Student: The target is the N-acetyltransferase domain of mitochondrial amino-acid acetyltransferase from Coprinopsis cinerea.

Target sequence: LPIRVVRSVSDIDKEKMTALLEQSFGRVLDQEAFYGRLEKTLDFVIIAGDYDGTAIVTNEVCPGSSQPISYLDKFAVLPSHQGDGTVDFLWVALHDESYGLGHPFSANPNGGKGGKGEGRDLVWRSRSNNPVNKWYFERSTGHLRMGQWVLFWADAEKRLKVEESLRGSAGLSFIED

Starting minibinder: GKRGEFAHSDDDEEPPTEEDLKEMAEMAEKFEKLLEKLEKEGPEKNADLIRLVRIIIKFAKKEDRRYFS

In silico complex, binder last:
């Protein structure tokens, strides 16, 4: 299954991407608003096959920090590709040391090219009733319920202890695993 | 249309309710207090936890953006 990484909105086939997103979510996309925002925030996009699935990652500002947040804004696979491994291919590519986030699964964080030794955290959120959350829990470093959403993160191994500390010291509640 | 099995978006289906927004605002205040405590205790020793708490605060306060209708 071919996997492409795109780093500019101008390299996205907007007709195919819009069709993928609209079919995956069953709703009409406001293309001007979406792609306009993406022009300003895009980190990278992973595209599987002929737009059979995608992961769209944006740079989000983290107040009080000079390091932006890599945010998984959209993760979508056509219904016709459910169960054929496309989701798993996208997730592997997302974390690939060469072009995705790099780290935590590599000795060369951030892919080794231009990114000197820093793996990047991935943050995302999903509706608390989303069936996919079982899959996300298994692939996240930690999570926190925030109203009708669950915030997830995947980071370098040193942050695994942070989730346990937060739970104990802050009395936080988490959605069951 | 139908929603795909493996799909999520930041602006997914339903906007948060007023109760959700209140809960998230209270969470933001709780984590802002925790952030202050962690910074007083030791910003260097707590650097990773401080960053995670700042991320939590950001997304507890994040305004919805809707690109779907």
């Amino acid at each position: 299954l071919p996997i492409r990484v795109v780093r500019s909105v101008s390299d996205i086939d907007k007709e195919k991407m819009t069709a993928l997103l609209e079919q995956s979510f069953g709703r009409v996309l406001d293309q001007e608003a979406f792609y306009g925002r993406l022009e300003k925030t895009l980190d990278f996009v992973i595209i599987a096959g002929d737009y059979d699935g995608t992961a769209i990652v944006t740079n989000e500002v983290c107040p009080g920090s000079s390091q932006p947040i890599s945010y998984l804004d959209k993760f979508a696979v056509l219904p016709s590709h459910q169960g054929d491994g496309t989701v798993d291919f996208l997730w592997v590519a997302l974390h690939d040391e060469s072009y995705g986030l790099g780290h935590p699964f590599s000795a060369n964080p951030n892919g080794g090219k231009g990114g000197k030794g820093e793996g990047r955290d991935l943050v995302w959120r999903s509706r608390s009733n989303n069936p996919v959350n079982k899959w996300y829990f298994e692939r996240s470093t930690g999570h926190l319920r925030m109203g009708q959403w669950v915030l997830f993160w995947a980071d370098a191994e040193k942050r695994l202890k942070v989730e346990e500390s937060l739970r104990g010291s802050a009395g936080l509640s988490f959605i069951e695993d | 249309g139908k929603r795909g099995e493996f799909a999520h978006s930041d602006d997914d289906e339903e906007p948060p309710t007023e109760e959700d927004l209140k809960e998230m605002a209270e969470m933001a205040e709780k984590f802002e207090k925790l952030l202050e405590k962690l910074e007083k205790e030791g910003p260097e020793k707590n650097a990773d936890l401080i960053r995670l708490v700042r991320i939590i605060i950001k997304f507890a306060k994040k305004e919805d953006r809707r690109y779907f209708s």

Tutor: Every structure and binding effect discussed here is computed, with no measurement behind it.

Student: What happens with F to Y at position 31, in the binder's first helix?

Tutor: Predicted binding stays about the same. F31 rests against target L144 and L172. Tyrosine keeps L144, trades L172 for A170 and hydrogen-bonds to the A170 backbone. The new bond brings no clear advantage here, so the starting design remains the reference.

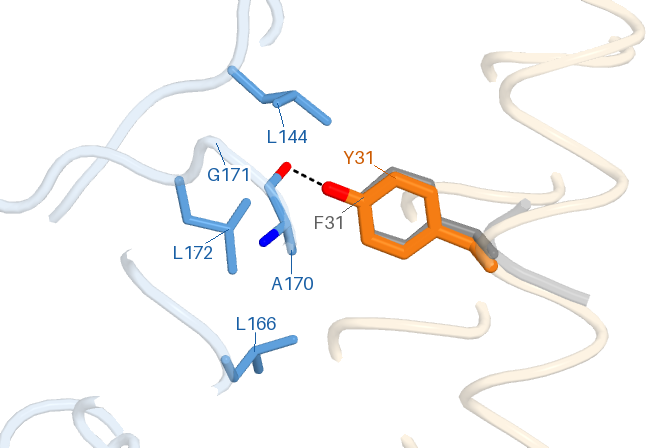
F to Y at binder position 31 near target L144, A170 and L172, with the old side chain gray, the new one orange and target residues blue. In every panel, a dashed line is a polar contact in that particular model; the text counts only contacts that most of the models share.

Student: And K to Y at position 58, in the second helix?

Tutor: The predicted effect is neutral. K58 lies against target V61, P63 and I69 and hydrogen-bonds to the V61 backbone. Tyrosine bonds to E60 instead and covers the stretch from E60 to P63. One set of contacts seems to substitute for the other, and the lysine stays.

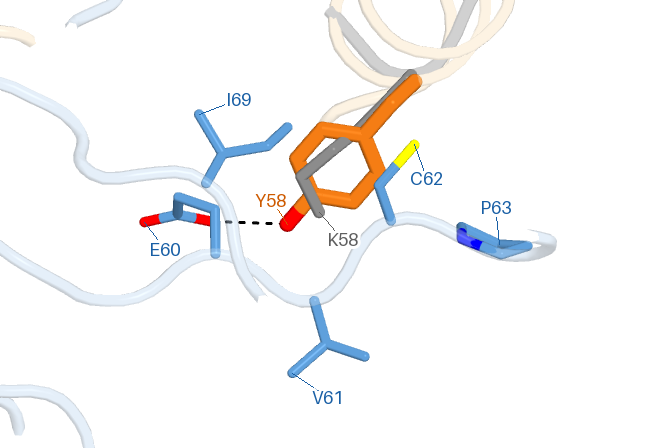
K to Y at binder position 58, with target E60, V61, C62, P63 and I69.

Student: What about E to D at position 14, in the loop before the first helix?

Tutor: There is no appreciable predicted change. E14 makes a backbone hydrogen bond with target R127, whereas the shorter aspartate only grazes that residue. This suggests that the bond contributes little. The mutation is not kept.

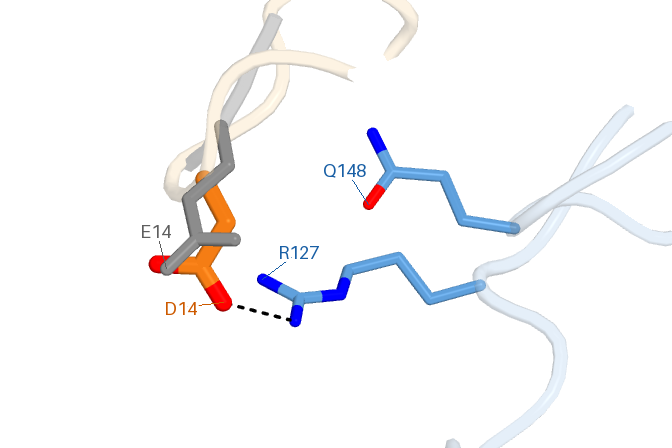
E to D at binder position 14, beside target R127 and Q148.

Student: How does G to S at position 4, in the N-terminal loop, fare?

Tutor: It gives a predicted gain. Glycine offers only a backbone hydrogen bond to target S24. Serine keeps that, nestles against S24 and P79, and adds hydrogen bonds to Q82 and the V77 backbone. A small hydroxyl side chain probably anchors the loop by reaching partners that glycine cannot. Nearby, binder A7 also meets target A76. This variant becomes the reference.

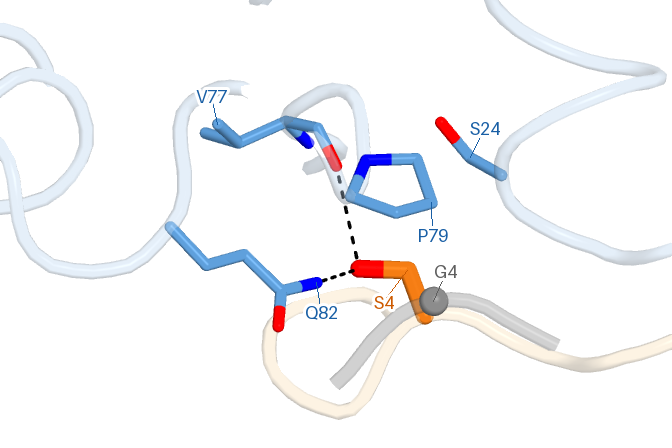
G to S at binder position 4, among target S24, V77, P79 and Q82.

Student: With S4 in place, what does K to Y at position 58 do?

Tutor: Its predicted effect is again neutral. Tyrosine bonds to target E60 and touches C62 and P63, giving up the lysine's contacts with V61 and I69. Elsewhere, binder D64 gains a salt bridge with target R125, while binder R51 loses its bonds to the backbone of target Q67 and P68. The exchanges may cancel, and K58 stays.

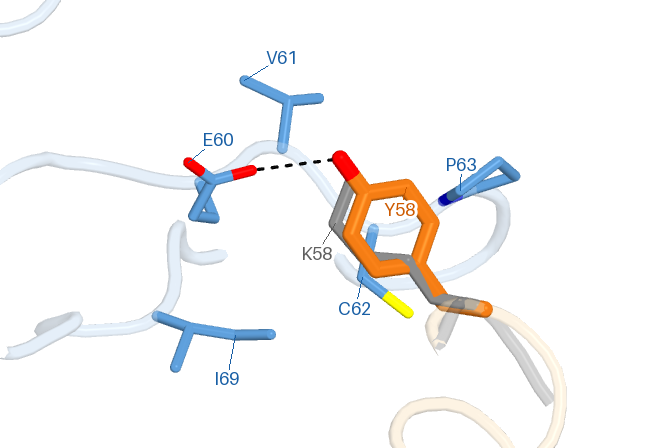
K to Y at binder position 58 in the S4 design, with target E60 to P63 and I69.

Student: What about R to S at position 65, in the C-terminal loop?

Tutor: Neither a gain nor a loss is predicted. R65 forms a salt bridge with target E60 but also sits near the positive target R37. Serine makes no lasting contact. Removing an attraction and a repulsion together could explain the even result. The reference is unchanged.

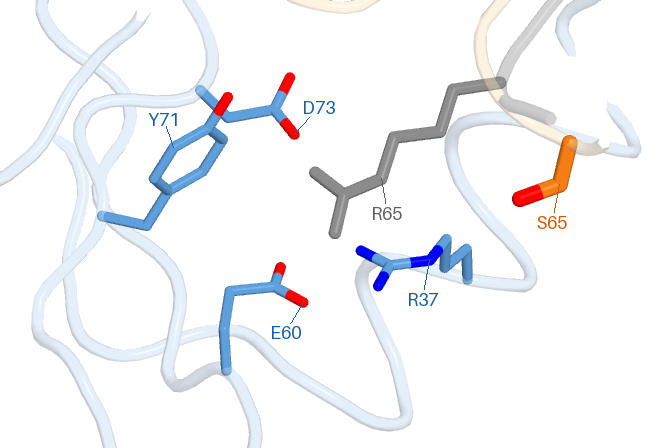
R to S at binder position 65, with target R37, E60, Y71 and D73.

Student: And K to T at position 30, in the first helix?

Tutor: The prediction hardly moves. Both lysine and threonine touch target A170, so that contact apparently needs neither a long side chain nor a positive charge. K30 is retained.

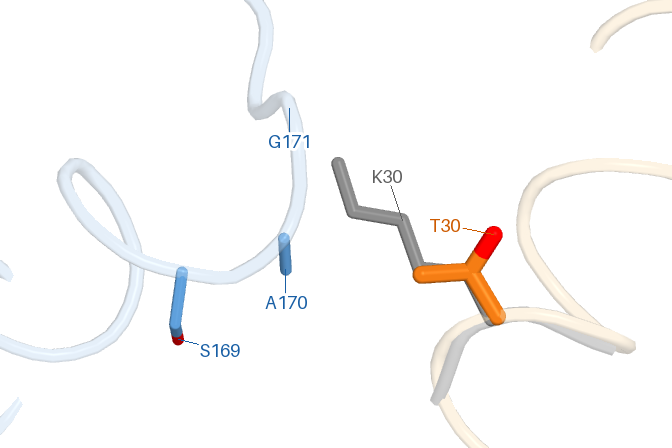
K to T at binder position 30, next to target S169, A170 and G171.

Student: What comes of F to H at position 6, in the N-terminal loop?

Tutor: Predicted binding holds level. F6 sits against target V87 and W135, with a backbone hydrogen bond to V77. Histidine loses that bond but keeps both neighbors, adds V132 and hydrogen-bonds to Q82. The site seems to accept a more polar ring, though without benefit, so F6 stays.

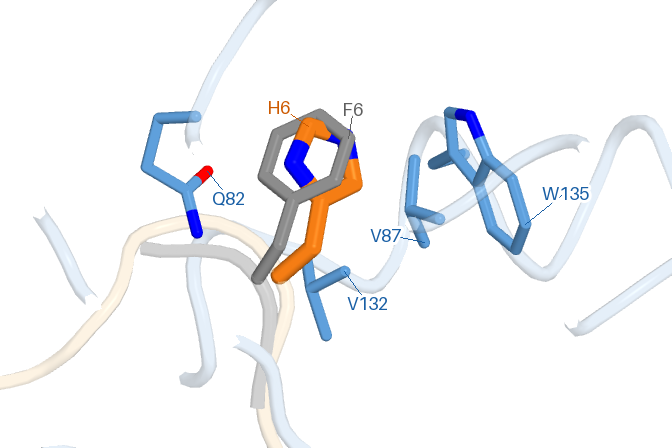
F to H at binder position 6, among target Q82, V87, V132 and W135.

Student: How about L to N at position 52, in the second helix?

Tutor: That brings a large predicted loss. Leucine presses against target W153, while asparagine leaves it and touches V162 instead. A short polar amide is probably a poor match for these hydrophobic neighbors, which offer it little in return for shedding water. The adjacent binder R51 also loses a bond to the target Q67 backbone. The reference keeps L52.

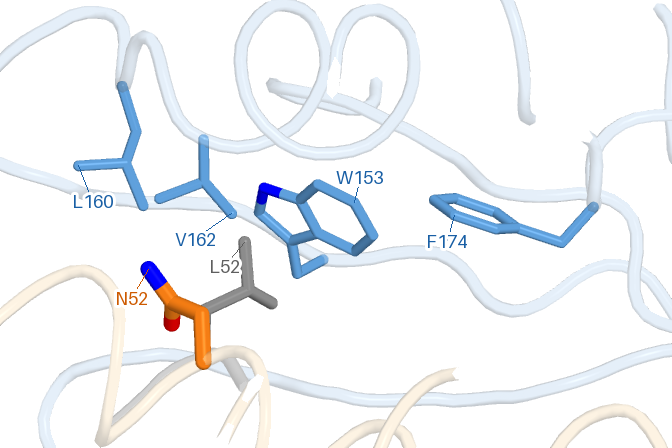
L to N at binder position 52, with target W153, L160, V162 and F174.

Student: What does S to A at position 4 do?

Tutor: The predicted effect is negative. Alanine preserves the backbone bond to target S24 and the packing against S24 and P79, but loses the hydrogen bonds to V77 and Q82. Since the two side chains differ only by a hydroxyl, this points to those bonds as the source of serine's advantage. S4 stays.

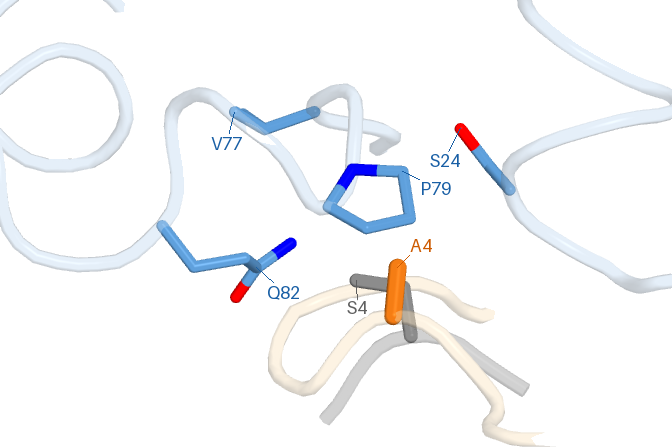
S to A at binder position 4, with target S24, V77, P79 and Q82.

Student: And L to F at position 38, in the first helix?

Tutor: It is a draw in the predictions. Leucine only brushes target L166, and the larger phenylalanine settles against it. Extra hydrophobic contact at what looks like the rim of the interface seems to add little, and the mutation is dropped.

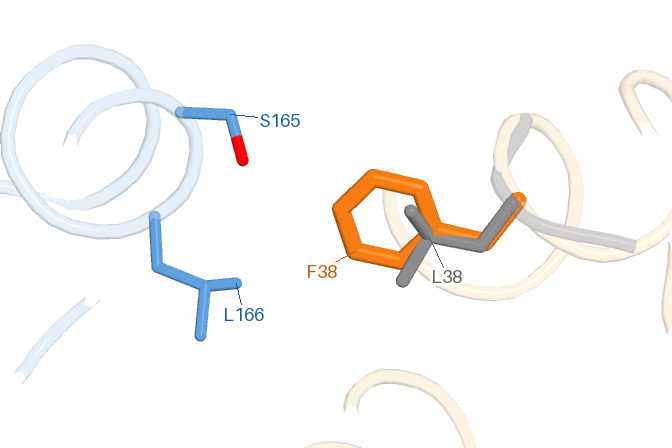
L to F at binder position 38, near target S165 and L166.

Student: What about D to K at position 12, in the loop after the binder's strand?

Tutor: The charge reversal has no clear predicted effect. D12 makes only glancing contact with target R27, R125, R127 and W149. Lysine lies along Q148 and W149 and hydrogen-bonds to Q148. Its flexibility may let it find new partners away from the arginines, but D12 remains in the reference.

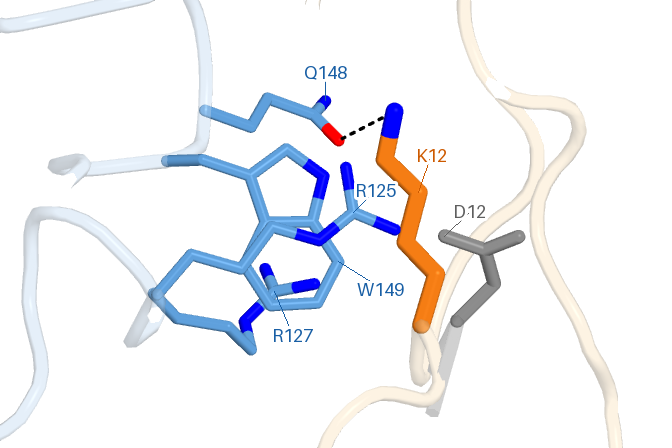
D to K at binder position 12, with target R125, R127, Q148 and W149.

Student: How does S to K at position 69, the binder's C-terminus, turn out?

Tutor: Predicted binding is essentially unchanged. Both residues form a backbone hydrogen bond with target V28, and lysine adds contact with V28 and D30. The main chain probably does the useful work here, so the serine stays.

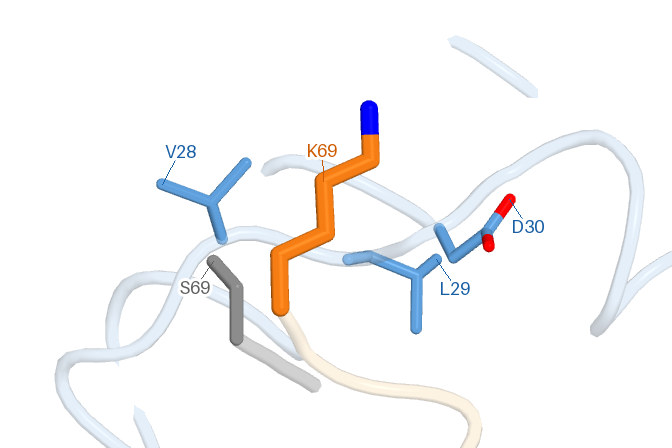
S to K at binder position 69, alongside target V28, L29 and D30.

Student: What happens with F to V at position 59, in the second helix?

Tutor: No real gain or loss is predicted. The phenylalanine ring reaches target Y71, R125, M146 and L151, while valine keeps only M146 and L151. Binder K62 moves against target Y71, and binder D10 gains a backbone hydrogen bond with target R125, which may compensate. F59 is retained.

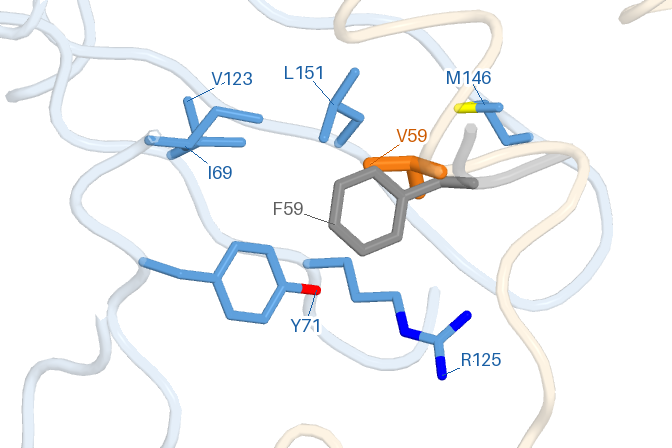
F to V at binder position 59, with target I69, Y71, V123, R125, M146 and L151.

Student: And F to Y at position 31, on the reference carrying S4?

Tutor: Here the predicted effect is positive. F31 touches target L144, A170 and L172. Tyrosine keeps L144 and A170 and hydrogen-bonds to the A170 backbone, plausibly pinning the helix while its ring preserves hydrophobic contact. Binder D64 also gains a salt bridge with target R125. Y31 made the same contacts in the starting design without a predicted gain, so they don't explain the difference. This variant, with S4 and Y31, becomes the reference.

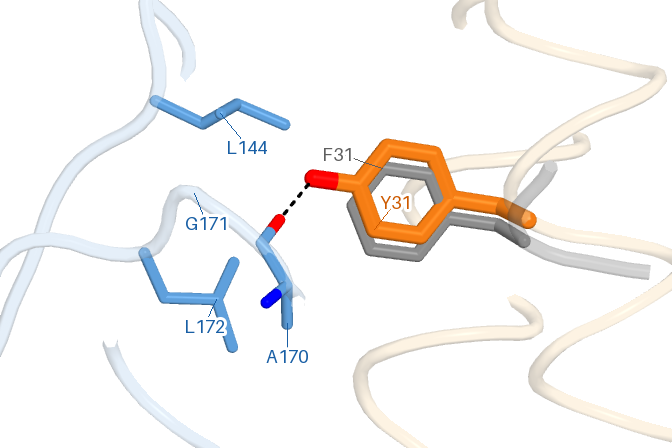
F to Y at binder position 31 in the S4 design, with target L144, A170, G171 and L172.

Student: What about K to A at position 40, in the first helix?

Tutor: Its predicted effect is negligible. Neither residue makes sustained contact with the target, which fits a position outside the interface. The reference stands.

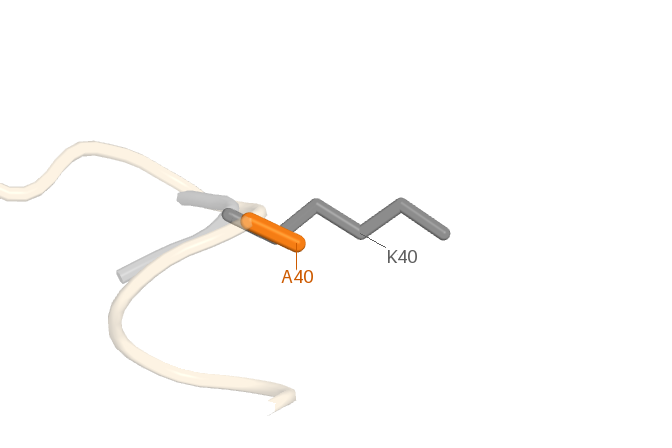
K to A at binder position 40, with no target residue close enough to be drawn.

Student: How does L to Q at position 52 fare?

Tutor: A loss is predicted. In this reference, leucine contacts target W153 and L172. Glutamine keeps W153, loses L172 and reaches L160 and V162, while binder Y31 loses both its packing and its hydrogen bond with target A170. As with asparagine, the likely problem is a polar amide among hydrophobic residues. Keeping W153 may be why this loss is milder. L52 stays.

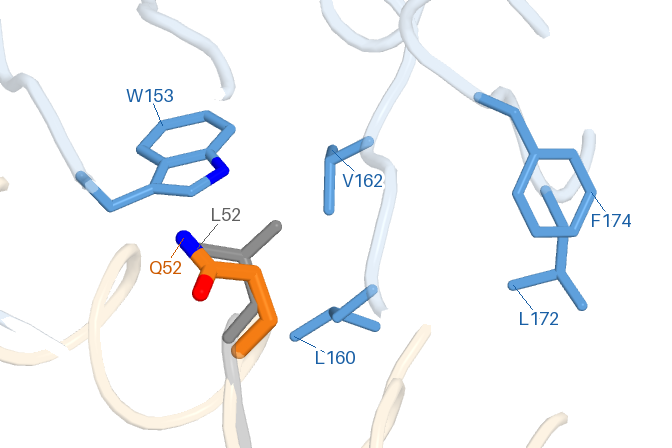
L to Q at binder position 52, among target W153, L160, V162, L172 and F174.

Student: And S to V at position 9, in the binder's strand?

Tutor: The predicted effect is negative. Serine sits against target F25 and K74 and hydrogen-bonds to K74. Valine has no hydroxyl and keeps only F25. Binder F6 also loses its backbone bond to target V77, and binder S4 its contact with target P79, suggesting that the branched side chain unsettles the neighboring loop. The mutation is not kept.

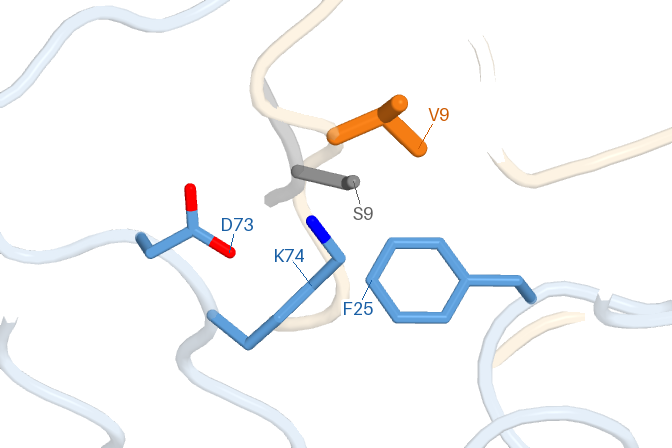
S to V at binder position 9, with target F25, D73 and K74.

Student: Which design comes out best overall?

Tutor: The one with G to S at position 4 and F to Y at position 31. It shows a predicted gain over the start, and its interface is modelled with confidence.

Final sequence: GKRSEFAHSDDDEEPPTEEDLKEMAEMAEKYEKLLEKLEKEGPEKNADLIRLVRIIIKFAKKEDRRYFS

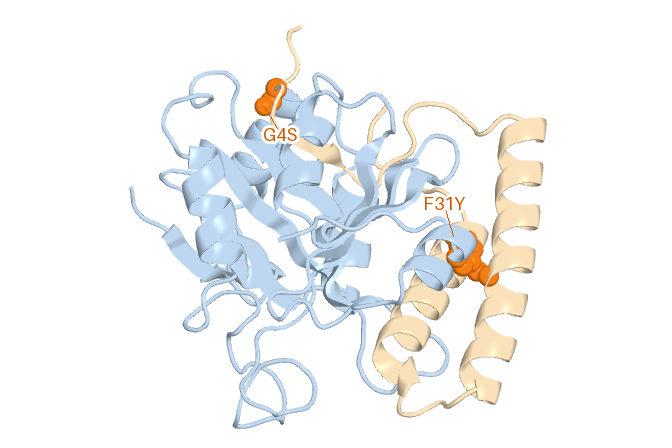
The whole final complex, with the target pale blue, the binder pale orange and the side chains that differ from the start as orange spheres.

Student: So what does this target want from a binder?

Tutor: The predictions favor small hydroxyl side chains at binder positions 4 and 9, the first bonding to target V77 and Q82 and the second to target K74. They favor leucine at 52, against target W153 and L172. With S4 present, they also favor tyrosine at 31, touching target L144 and bonding to the A170 backbone.

The modelled interface has other supports that no mutation here probes. Binder H8 and D10 pair with the backbone of target F75 and D73, and binder D10 and D64 form salt bridges with target R125. Binder I55 meets target I69 and V123, while binder Y67 and F68 cover hydrophobic target residues including F34, L21 and F25.

Binder positions 6, 12, 14, 30, 38, 40, 58, 59, 65 and 69 tolerate the replacements tried, and extra contacts there bring no predicted gain. What the predictions disfavor is removing the hydroxyl at 4 or 9 and, above all, placing a polar amide at 52.